# Side-chain swaps in a nanobody against an actinomycete copper chaperone

The starting design was a 123-residue nanobody (VHH) that could not be placed with any certainty on its target, a copper chaperone from Actinomycetes. None of these binders was made or assayed; all structures and binding effects are computed predictions.

Target sequence: MTANAQTSQPGAVTTVYDVKGMTCGHCESAVNSEISEIAGVSSVQAVAATGKVTVVSAAPLDEEAVRAAIDEAGYELAGTTA

Starting nanobody: QVQLVETGGGLVQAGGSLRLSCVASGGTGIITYNGWFRQAPGKERDFVAGINLLRGSIYYQDSVKGRFTISRDNAKNTVYLQMNSLKPEDTAVYYCKARVADPDDLDDYYRVWGRGTLVTVSS

Folding the sequences together gives this model.
Amino acid sequence: MTANAQTSQPGAVTTVYDVKGMTCGHCESAVNSEISEIAGVSSVQAVAATGKVTVVSAAPLDEEAVRAAIDEAGYELAGTTA
Amino acid sequence: QVQLVETGGGLVQAGGSLRLSCVASGGTGIITYNGWFRQAPGKERDFVAGINLLRGSIYYQDSVKGRFTISRDNAKNTVYLQMNSLKPEDTAVYYCKARVADPDDLDDYYRVWGRGTLVTVSS
């Protein structure tokens, strides 16, 4: 997508992941940190209370990269709701 | 802190194989995760393969599944990436990553990257 190069949000995709096991006080920051290292991610917000992780990226992410990042943080990707 | 050193990069013909090694040394933490990433010229650093050392889970980017194998020798504190059926598009600097945790508190951790090793695949 080249038409949106002049905006602050060039064609972002929002995906919501279901993540199991986020029950501790720093789970959110661990997940946010690992997902933010995936190429193309512009924002990430993990919410332990709901188990939802909202990711904004330039293009849909490789699910294995996301699963690896969540597993690296210590948790488990259960699925995708958006 | 733990330091990571990659070796095994080089020039190889398409269809060939290389094995990368990443040796961890120093520090007092335990490694809970190892990963391999690569950065081709003009691109962002991209995930290649990962191994979770607590769960035993292994992950591969779709483009390398069936060709690359990540493995670990815990006694040598070394992670490997066996790369078979190499293609020119695999040309990149390959980086090793580790998550290093305090053995008394696994939530107290840091990440460390190696310096990288260049892999060039000629057609």

Residues are numbered sequentially along each chain, not by an antibody scheme. Each variant was built on, and compared with, the baseline, meaning the best design up to that point.

## Tyr33Trp and Arg111Ile

The first variant enlarged Tyr33 in CDR1 to tryptophan and replaced Arg111 in CDR3 with the nonpolar isoleucine. Without a settled pose, neither original residue had identifiable partners. Predicted binding was reduced. The variant's placement was also uncertain, so no contact explained the loss.

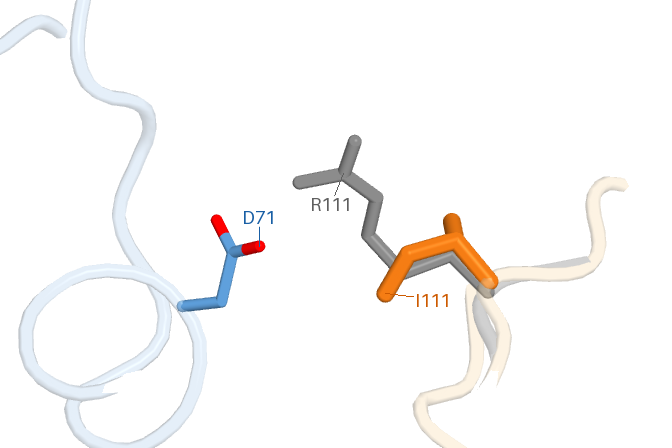
Arg111Ile near target Asp71, with the earlier binder overlaid on the new pose; the old side chain is gray, the new one orange and target residues blue. These views use one predicted model apiece and draw its polar contacts as dashes; the text follows the consensus of the predictions, so the two can differ.

## Ser57Tyr and Arg99Phe

Aromatic rings replaced Ser57 in CDR2 and Arg99 in CDR3 of the starting design, where neither had defined contacts. The result was a poorer predicted binder. It still lacked a reliable orientation, and the effects of the two swaps could not be separated.

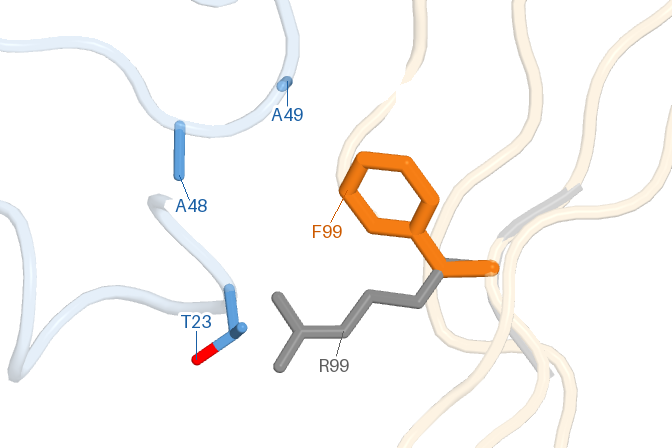
Arg99Phe with target Thr23, Ala48 and Ala49, the earlier binder superimposed on the new pose.

## Lys97Thr and Asp107Glu

Within CDR3, Lys97Thr removed a positive charge and Asp107Glu lengthened an acidic side chain, both at positions with no assigned partners. The pair was predicted to be damaging. No dependable binding mode emerged to show why.

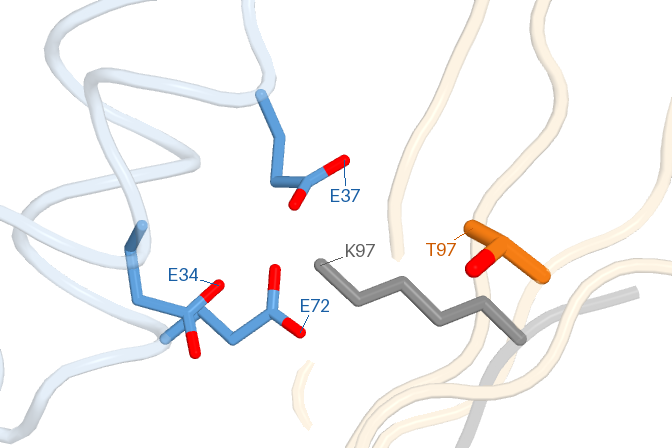
Lys97Thr beside target Glu34, Glu37 and Glu72.

## Arg99Phe and Asp107His

Phenylalanine was tried again at binder position 99, now with histidine in place of Asp107, so that two charged residues of unknown role gave way to rings. Predicted binding fell below that of the starting design, and the complex remained unresolved.

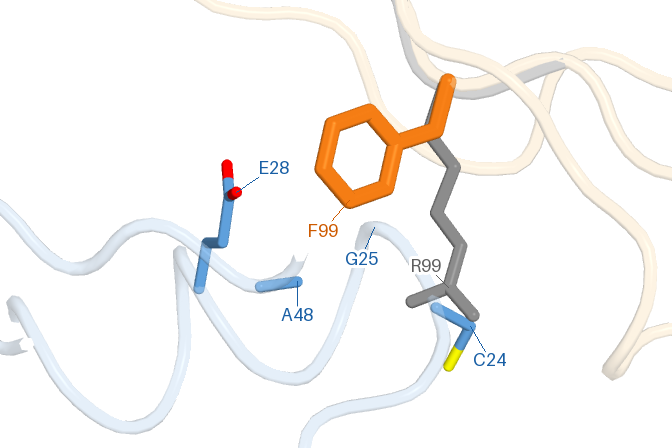
Arg99Phe near target Cys24, Gly25, Glu28 and Ala48, with the earlier binder fitted onto the new pose.

## Arg111Tyr

This single swap exchanged the binder's Arg111, whose contacts were undetermined, for a neutral aromatic residue. The variant was a poorer predicted binder, again without a trustworthy placement. Losing the positive charge may have mattered, though no contacts could confirm it.

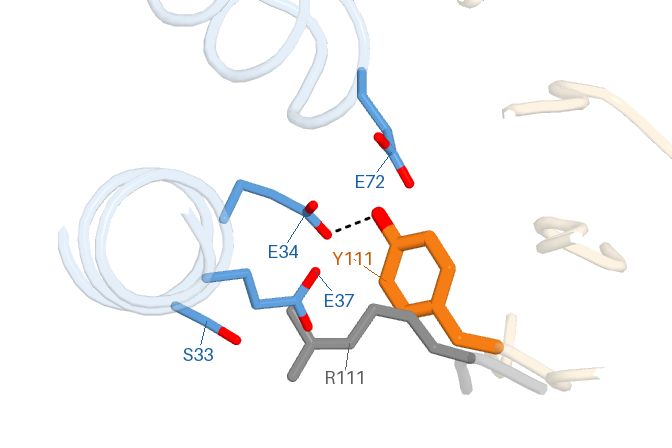
Arg111Tyr with target Ser33, Glu34, Glu37 and Glu72.

## Arg99Pro and Tyr109His

Arg99Pro restricted the CDR3 backbone, while Tyr109His put a smaller, more polar ring in the same loop. Neither old residue had established partners. The combination was predicted to be damaging, for reasons the uncertain pose left open, and the starting design stayed the baseline.

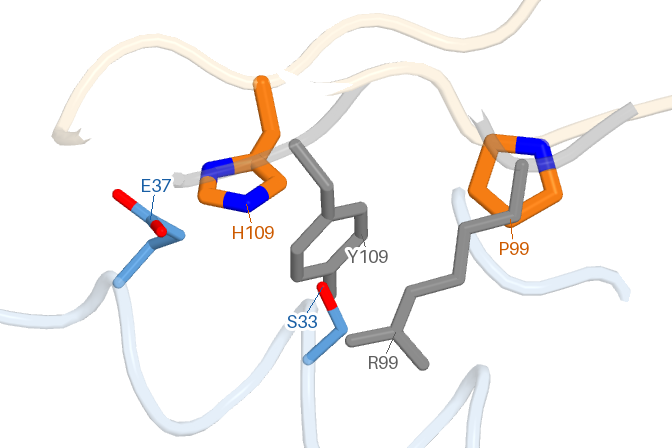
Arg99Pro and Tyr109His near target Ser33 and Glu37, the earlier binder overlaid on the new pose.

## Arg55Trp and Arg111Lys

Two binder arginines without defined contacts were replaced, Arg55 in CDR2 by tryptophan and Arg111 by lysine. Predicted binding was greatly improved, and the variant became the baseline.

The nanobody now had a definite pose. Its Lys111 hydrogen-bonded to target Ser33, lay against Glu34 and formed salt bridges with Glu34 and Glu37, while Trp55 made no consistent contact. A flexible, positively charged side chain suits this acidic helix face, which points to the lysine, but the two swaps were not tested separately.

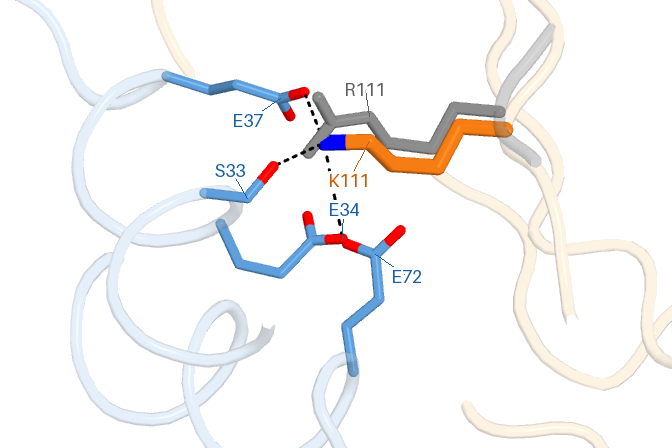
Arg111Lys among target Ser33, Glu34, Glu37 and Glu72.

## Tyr33Val

In the new baseline, the binder's Tyr33 rested against target Glu72. Swapping it for valine gave a poorer predicted binder.

Val33 had no lasting contact with the target, probably because it was too short. Elsewhere, binder Asn34 gained a hydrogen bond to target Glu72 and binder Trp113 met target Glu37, but binder Lys97 lost its salt bridge to Glu37. The tyrosine was retained.

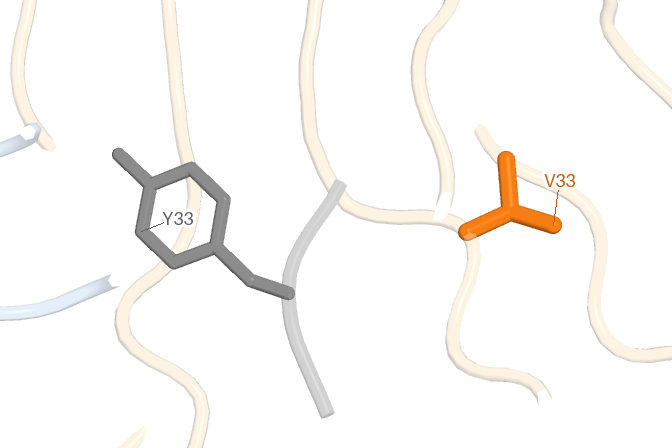
Tyr33Val with the earlier binder superimposed on the new pose and no target residue near enough to draw.

## Asp108Tyr

Asp108 in CDR3, which had no regular partner on the target, was changed to tyrosine. The swap was predicted to be advantageous and was carried forward.

The tyrosine made no persistent contact either, so contacts did not explain the gain. One possibility is that removing a negative charge eased repulsion from the acidic target surface.

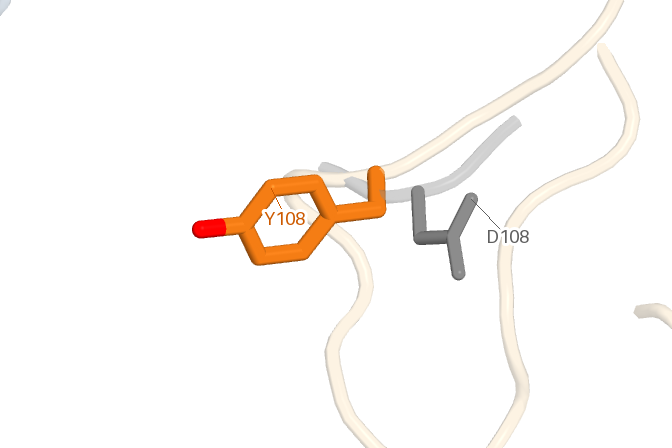
Asp108Tyr, with no target residue within drawing distance.

## Tyr59Phe and Tyr109Leu

Tyr59 in CDR2 lay along target Arg67, Ala68 and Asp71 and hydrogen-bonded to Asp71. Tyr109 in CDR3 sat against target Ala30 and Ala73 and hydrogen-bonded to Glu34. With phenylalanine at 59 and leucine at 109, the modelled interface deteriorated sharply.

Phe59 kept the packing but, lacking a hydroxyl, lost the hydrogen bond, and Leu109 no longer engaged the target. Binder Arg99 also traded its bond to the backbone of target Glu72 for a salt bridge with Glu34. Either tyrosine, or both, could have accounted for the loss.

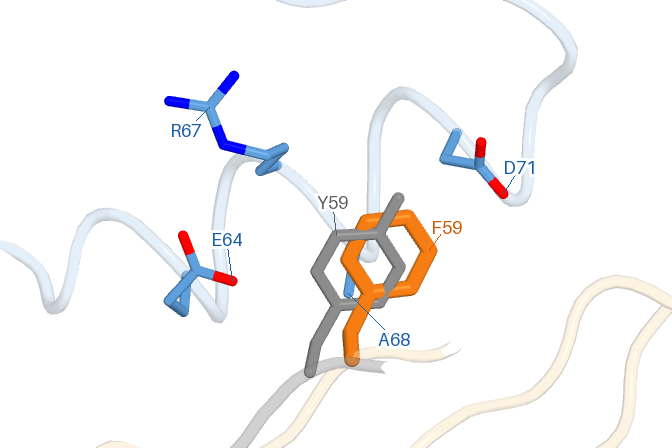
Tyr59Phe alongside target Glu64, Arg67, Ala68 and Asp71.

## Trp55Ser and Asp107Ser

Serine replaced both the binder's Trp55, which had no stable contact, and its Asp107, which only grazed target His26. This variant was a better predicted binder and took over as the baseline.

Ser107 hydrogen-bonded to His26, binder Lys111 added packing against target Glu37, and Ser55 remained uninvolved. A small neutral hydroxyl plausibly suited the histidine while shedding more negative charge, although the share of each swap was unknown. The pose evidently did not require tryptophan at 55.

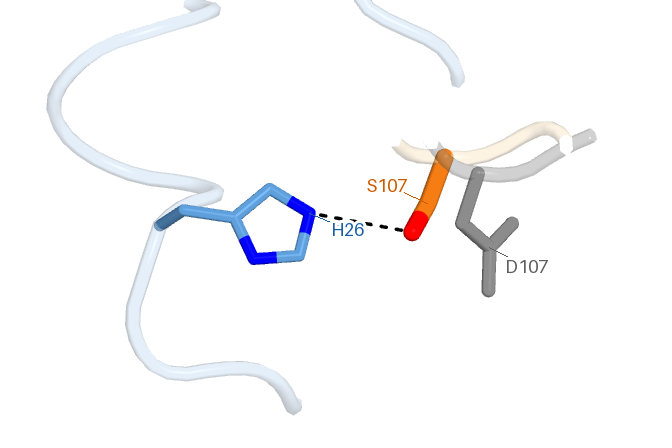
Asp107Ser next to target His26.

## Tyr108Thr

In this baseline, the binder's Tyr108 leaned on target His26. Replacing it with threonine strongly reduced predicted binding.

Thr108 did not maintain contact with the target, and neighbouring Ser107 lost its hydrogen bond to His26. The large ring may therefore have both covered the histidine and held this stretch of CDR3 in position.

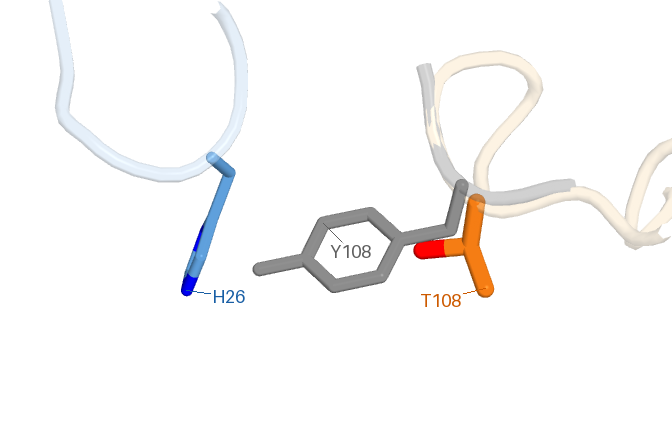
Tyr108Thr and target His26.

## Tyr33His and Lys111Arg

Histidine replaced the binder's Tyr33, which touched target Glu72, and arginine returned in place of Lys111, the partner of target Ser33, Glu34 and Glu37. Together the swaps were predicted to be highly damaging.

Both new residues nevertheless looked well connected. His33 hydrogen-bonded to target Asp71 and packed against Asp71 and Glu72, while Arg111 bonded to Ser33 and kept the salt bridges. Binder Lys97, however, lost its salt bridge to Glu37 and its packing against Glu72, as binder Arg45 paired with Glu37. Disturbance around Lys97 may have outweighed the additions, but the contacts did not clearly account for so large a drop.

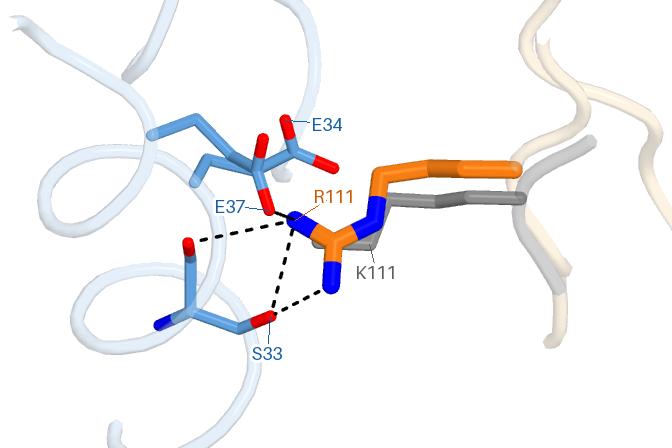
Lys111Arg facing target Ser33, Glu34 and Glu37.

## Tyr33Lys and Tyr108Leu

The binder's Tyr33 and Tyr108, lying against target Glu72 and His26 respectively, became lysine and leucine. The variant was a much poorer predicted binder and could no longer be placed reliably.

A lysine near a glutamate might look attractive, but any such attraction apparently failed to make up for the removal of both rings.

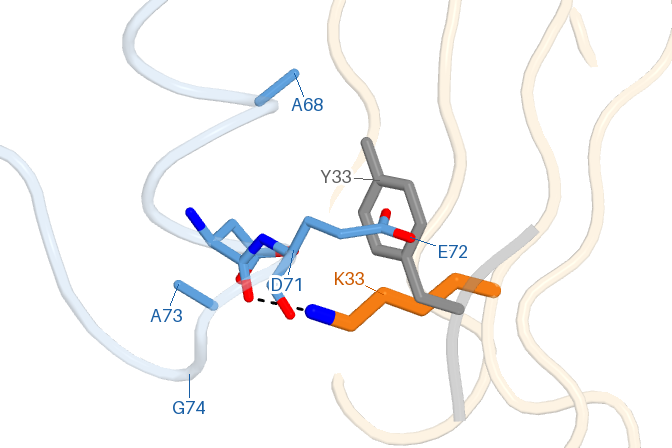
Tyr33Lys with target Ala68, Asp71, Glu72, Ala73 and Gly74.

## Tyr108Leu and Tyr109Leu

The adjacent CDR3 tyrosines were both swapped for leucine. Tyr108 had contacted target His26, while Tyr109 had packed against Ala30, Glu34 and Ala73 and hydrogen-bonded to Glu34. The modelled interface deteriorated severely.

Neither leucine held on to the target. Binder Ser107 lost its bond to His26, and binder Arg99 again left the Glu72 backbone for Glu34. Hydrophobicity alone seemed a poor substitute for the reach, flat face and hydroxyl of tyrosine.

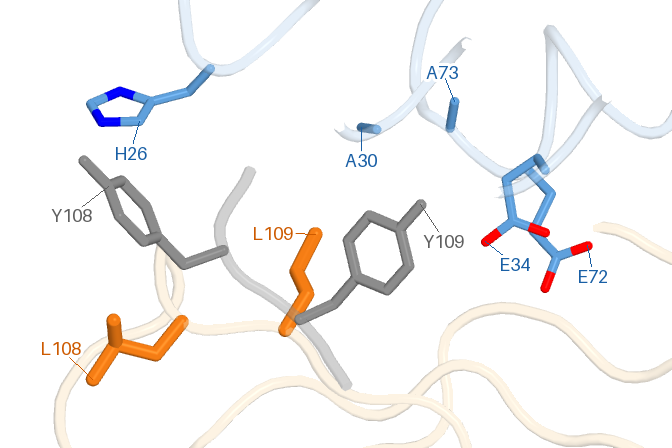
Tyr108Leu and Tyr109Leu with target His26, Ala30, Glu34, Glu72 and Ala73.

## Tyr59Val and Tyr109Trp

Valine shortened the binder's Tyr59, which spanned target Arg67, Ala68 and Asp71, and tryptophan enlarged Tyr109, which met target Ala30, Glu34 and Ala73. Predicted binding was greatly reduced, and the pose became uncertain.

Valine may have been too small to cover its helix, or tryptophan too bulky for its site, but there were no dependable contacts to distinguish these explanations.

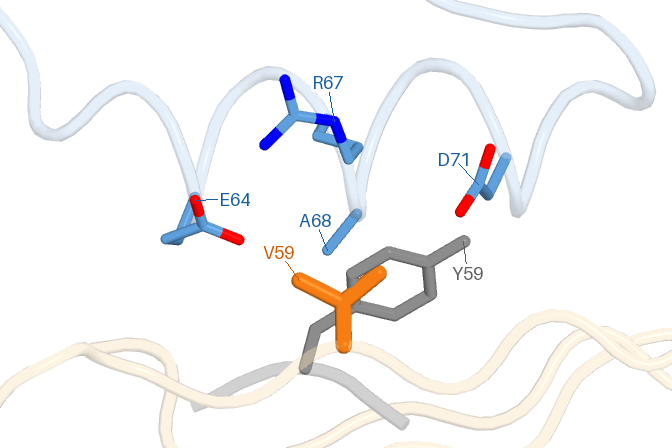
Tyr59Val beside target Glu64, Arg67, Ala68 and Asp71.

## Arg99Leu

The binder's Arg99 lay against target Glu72 and hydrogen-bonded to its backbone. Changing it to leucine, with no other swap, was predicted to be very damaging.

The nanobody lost its well-defined placement. Leucine is shorter and uncharged, and its side chain cannot donate a hydrogen bond, which suggests that arginine's long polar reach helped anchor CDR3.

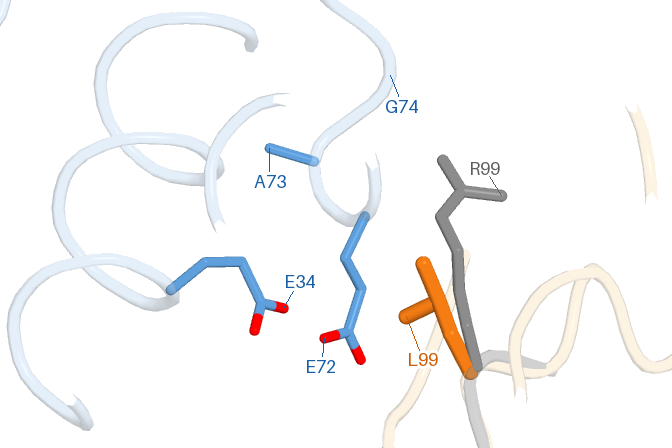
Arg99Leu near target Glu34, Glu72, Ala73 and Gly74, the variant overlaid on the earlier design's pose.

## Ser107Asn and Tyr109Asp

Asparagine replaced the binder's Ser107, the hydrogen-bond partner of target His26, and aspartate replaced Tyr109 at target Ala30, Glu34 and Ala73. This produced a far poorer predicted binder.

Asn107 only brushed His26, and Asp109 found no stable partner. Elsewhere in the binder, Tyr108 came off His26, Lys97 stopped packing against Glu72, and Arg99 exchanged its bond to the Glu72 backbone for salt bridges with Glu34 and Glu72. An acid in place of a ring near Glu34 probably unsettled the loop, though the asparagine may have contributed.

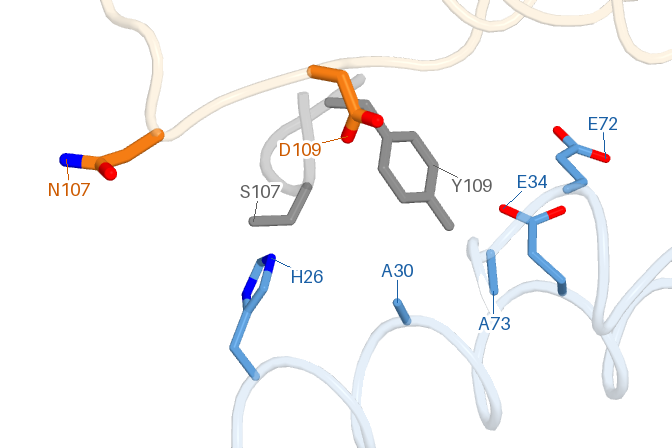
Ser107Asn and Tyr109Asp with target His26, Ala30, Glu34, Glu72 and Ala73.

## Tyr59Leu and Arg99Ser

Leucine took the place of the binder's Tyr59 at target Arg67, Ala68 and Asp71, and serine that of Arg99 at target Glu72. Predicted binding dropped steeply, leaving no credible pose.

The outcome was consistent with the sensitivity of position 99 seen in Arg99Leu, so it said little about leucine at 59 alone.

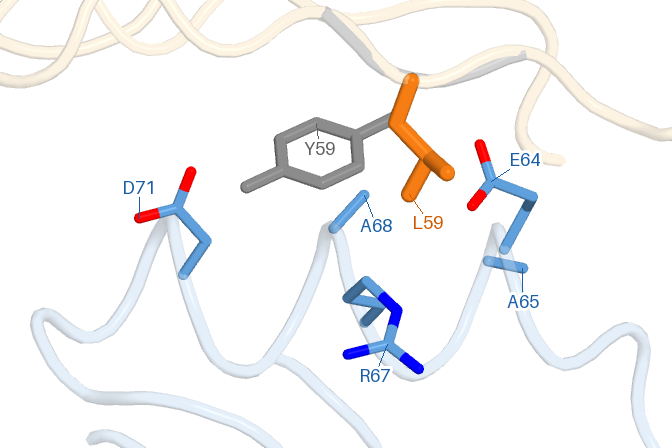
Tyr59Leu near target Glu64, Ala65, Arg67, Ala68 and Asp71, the variant superimposed on the earlier design's pose.

## Arg55Ser, Asp107Ser, Asp108Tyr and Arg111Lys together

The best design was the baseline established by Trp55Ser and Asp107Ser, which also carried Arg111Lys and Asp108Tyr. It was a far better predicted binder than the start, with a confidently modelled interface.

Final nanobody: QVQLVETGGGLVQAGGSLRLSCVASGGTGIITYNGWFRQAPGKERDFVAGINLLSGSIYYQDSVKGRFTISRDNAKNTVYLQMNSLKPEDTAVYYCKARVADPDDLSYYYKVWGRGTLVTVSS

It covered two helical stretches of the target, from His26 to Glu37 and from Glu64 to Ala73, along with adjoining loops. Beyond the positions varied, binder Asn52 hydrogen-bonded to target Asp71. The framework also took part: Glu44 and Asp46 touched target Ala39, Phe47 covered target Ala65 and Ala68, and the Tyr60 backbone bonded to target Glu64.

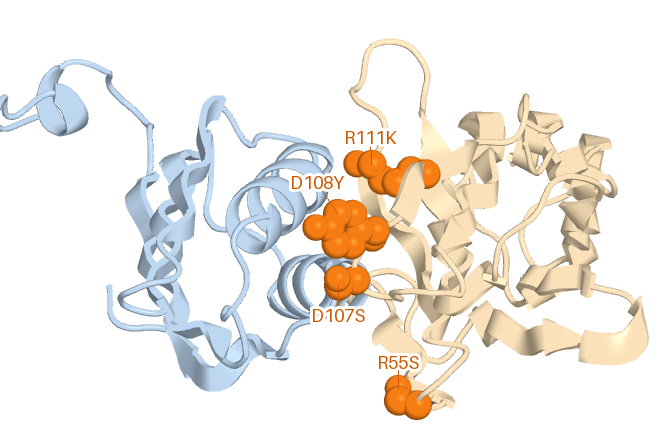
The whole final complex, with the target pale blue, the binder pale orange and side chains that differ from the start as orange spheres.

## What this target wants from a binder

The predictions favor positive side chains placed precisely against the target's acidic patch. Binder Lys111 paired with Glu34 and Glu37, Lys97 with those residues and Glu72, and Arg99 reached the Glu72 backbone. The designs that fared best had lysine rather than arginine at 111, although that exchange was never made alone.

They also favor tyrosines around this charged core: binder position 33 against target Glu72, 59 along Arg67, Ala68 and Asp71, 108 on His26, and 109 across Ala30, Glu34 and Ala73. Single swaps supported positions 33 and 108, whereas the evidence for 59 and 109 came from pairs. A small neutral hydrogen-bonding residue appeared to suit 107, and position 55 needed no large side chain.

The predictions argue against acidic residues at binder positions 107 to 109, against trading the interface tyrosines for smaller side chains, and against replacing Arg99. New salt bridges were no guarantee of better predicted binding: every variant in which Arg99 left the backbone of target Glu72 to pair with Glu34 fared much worse.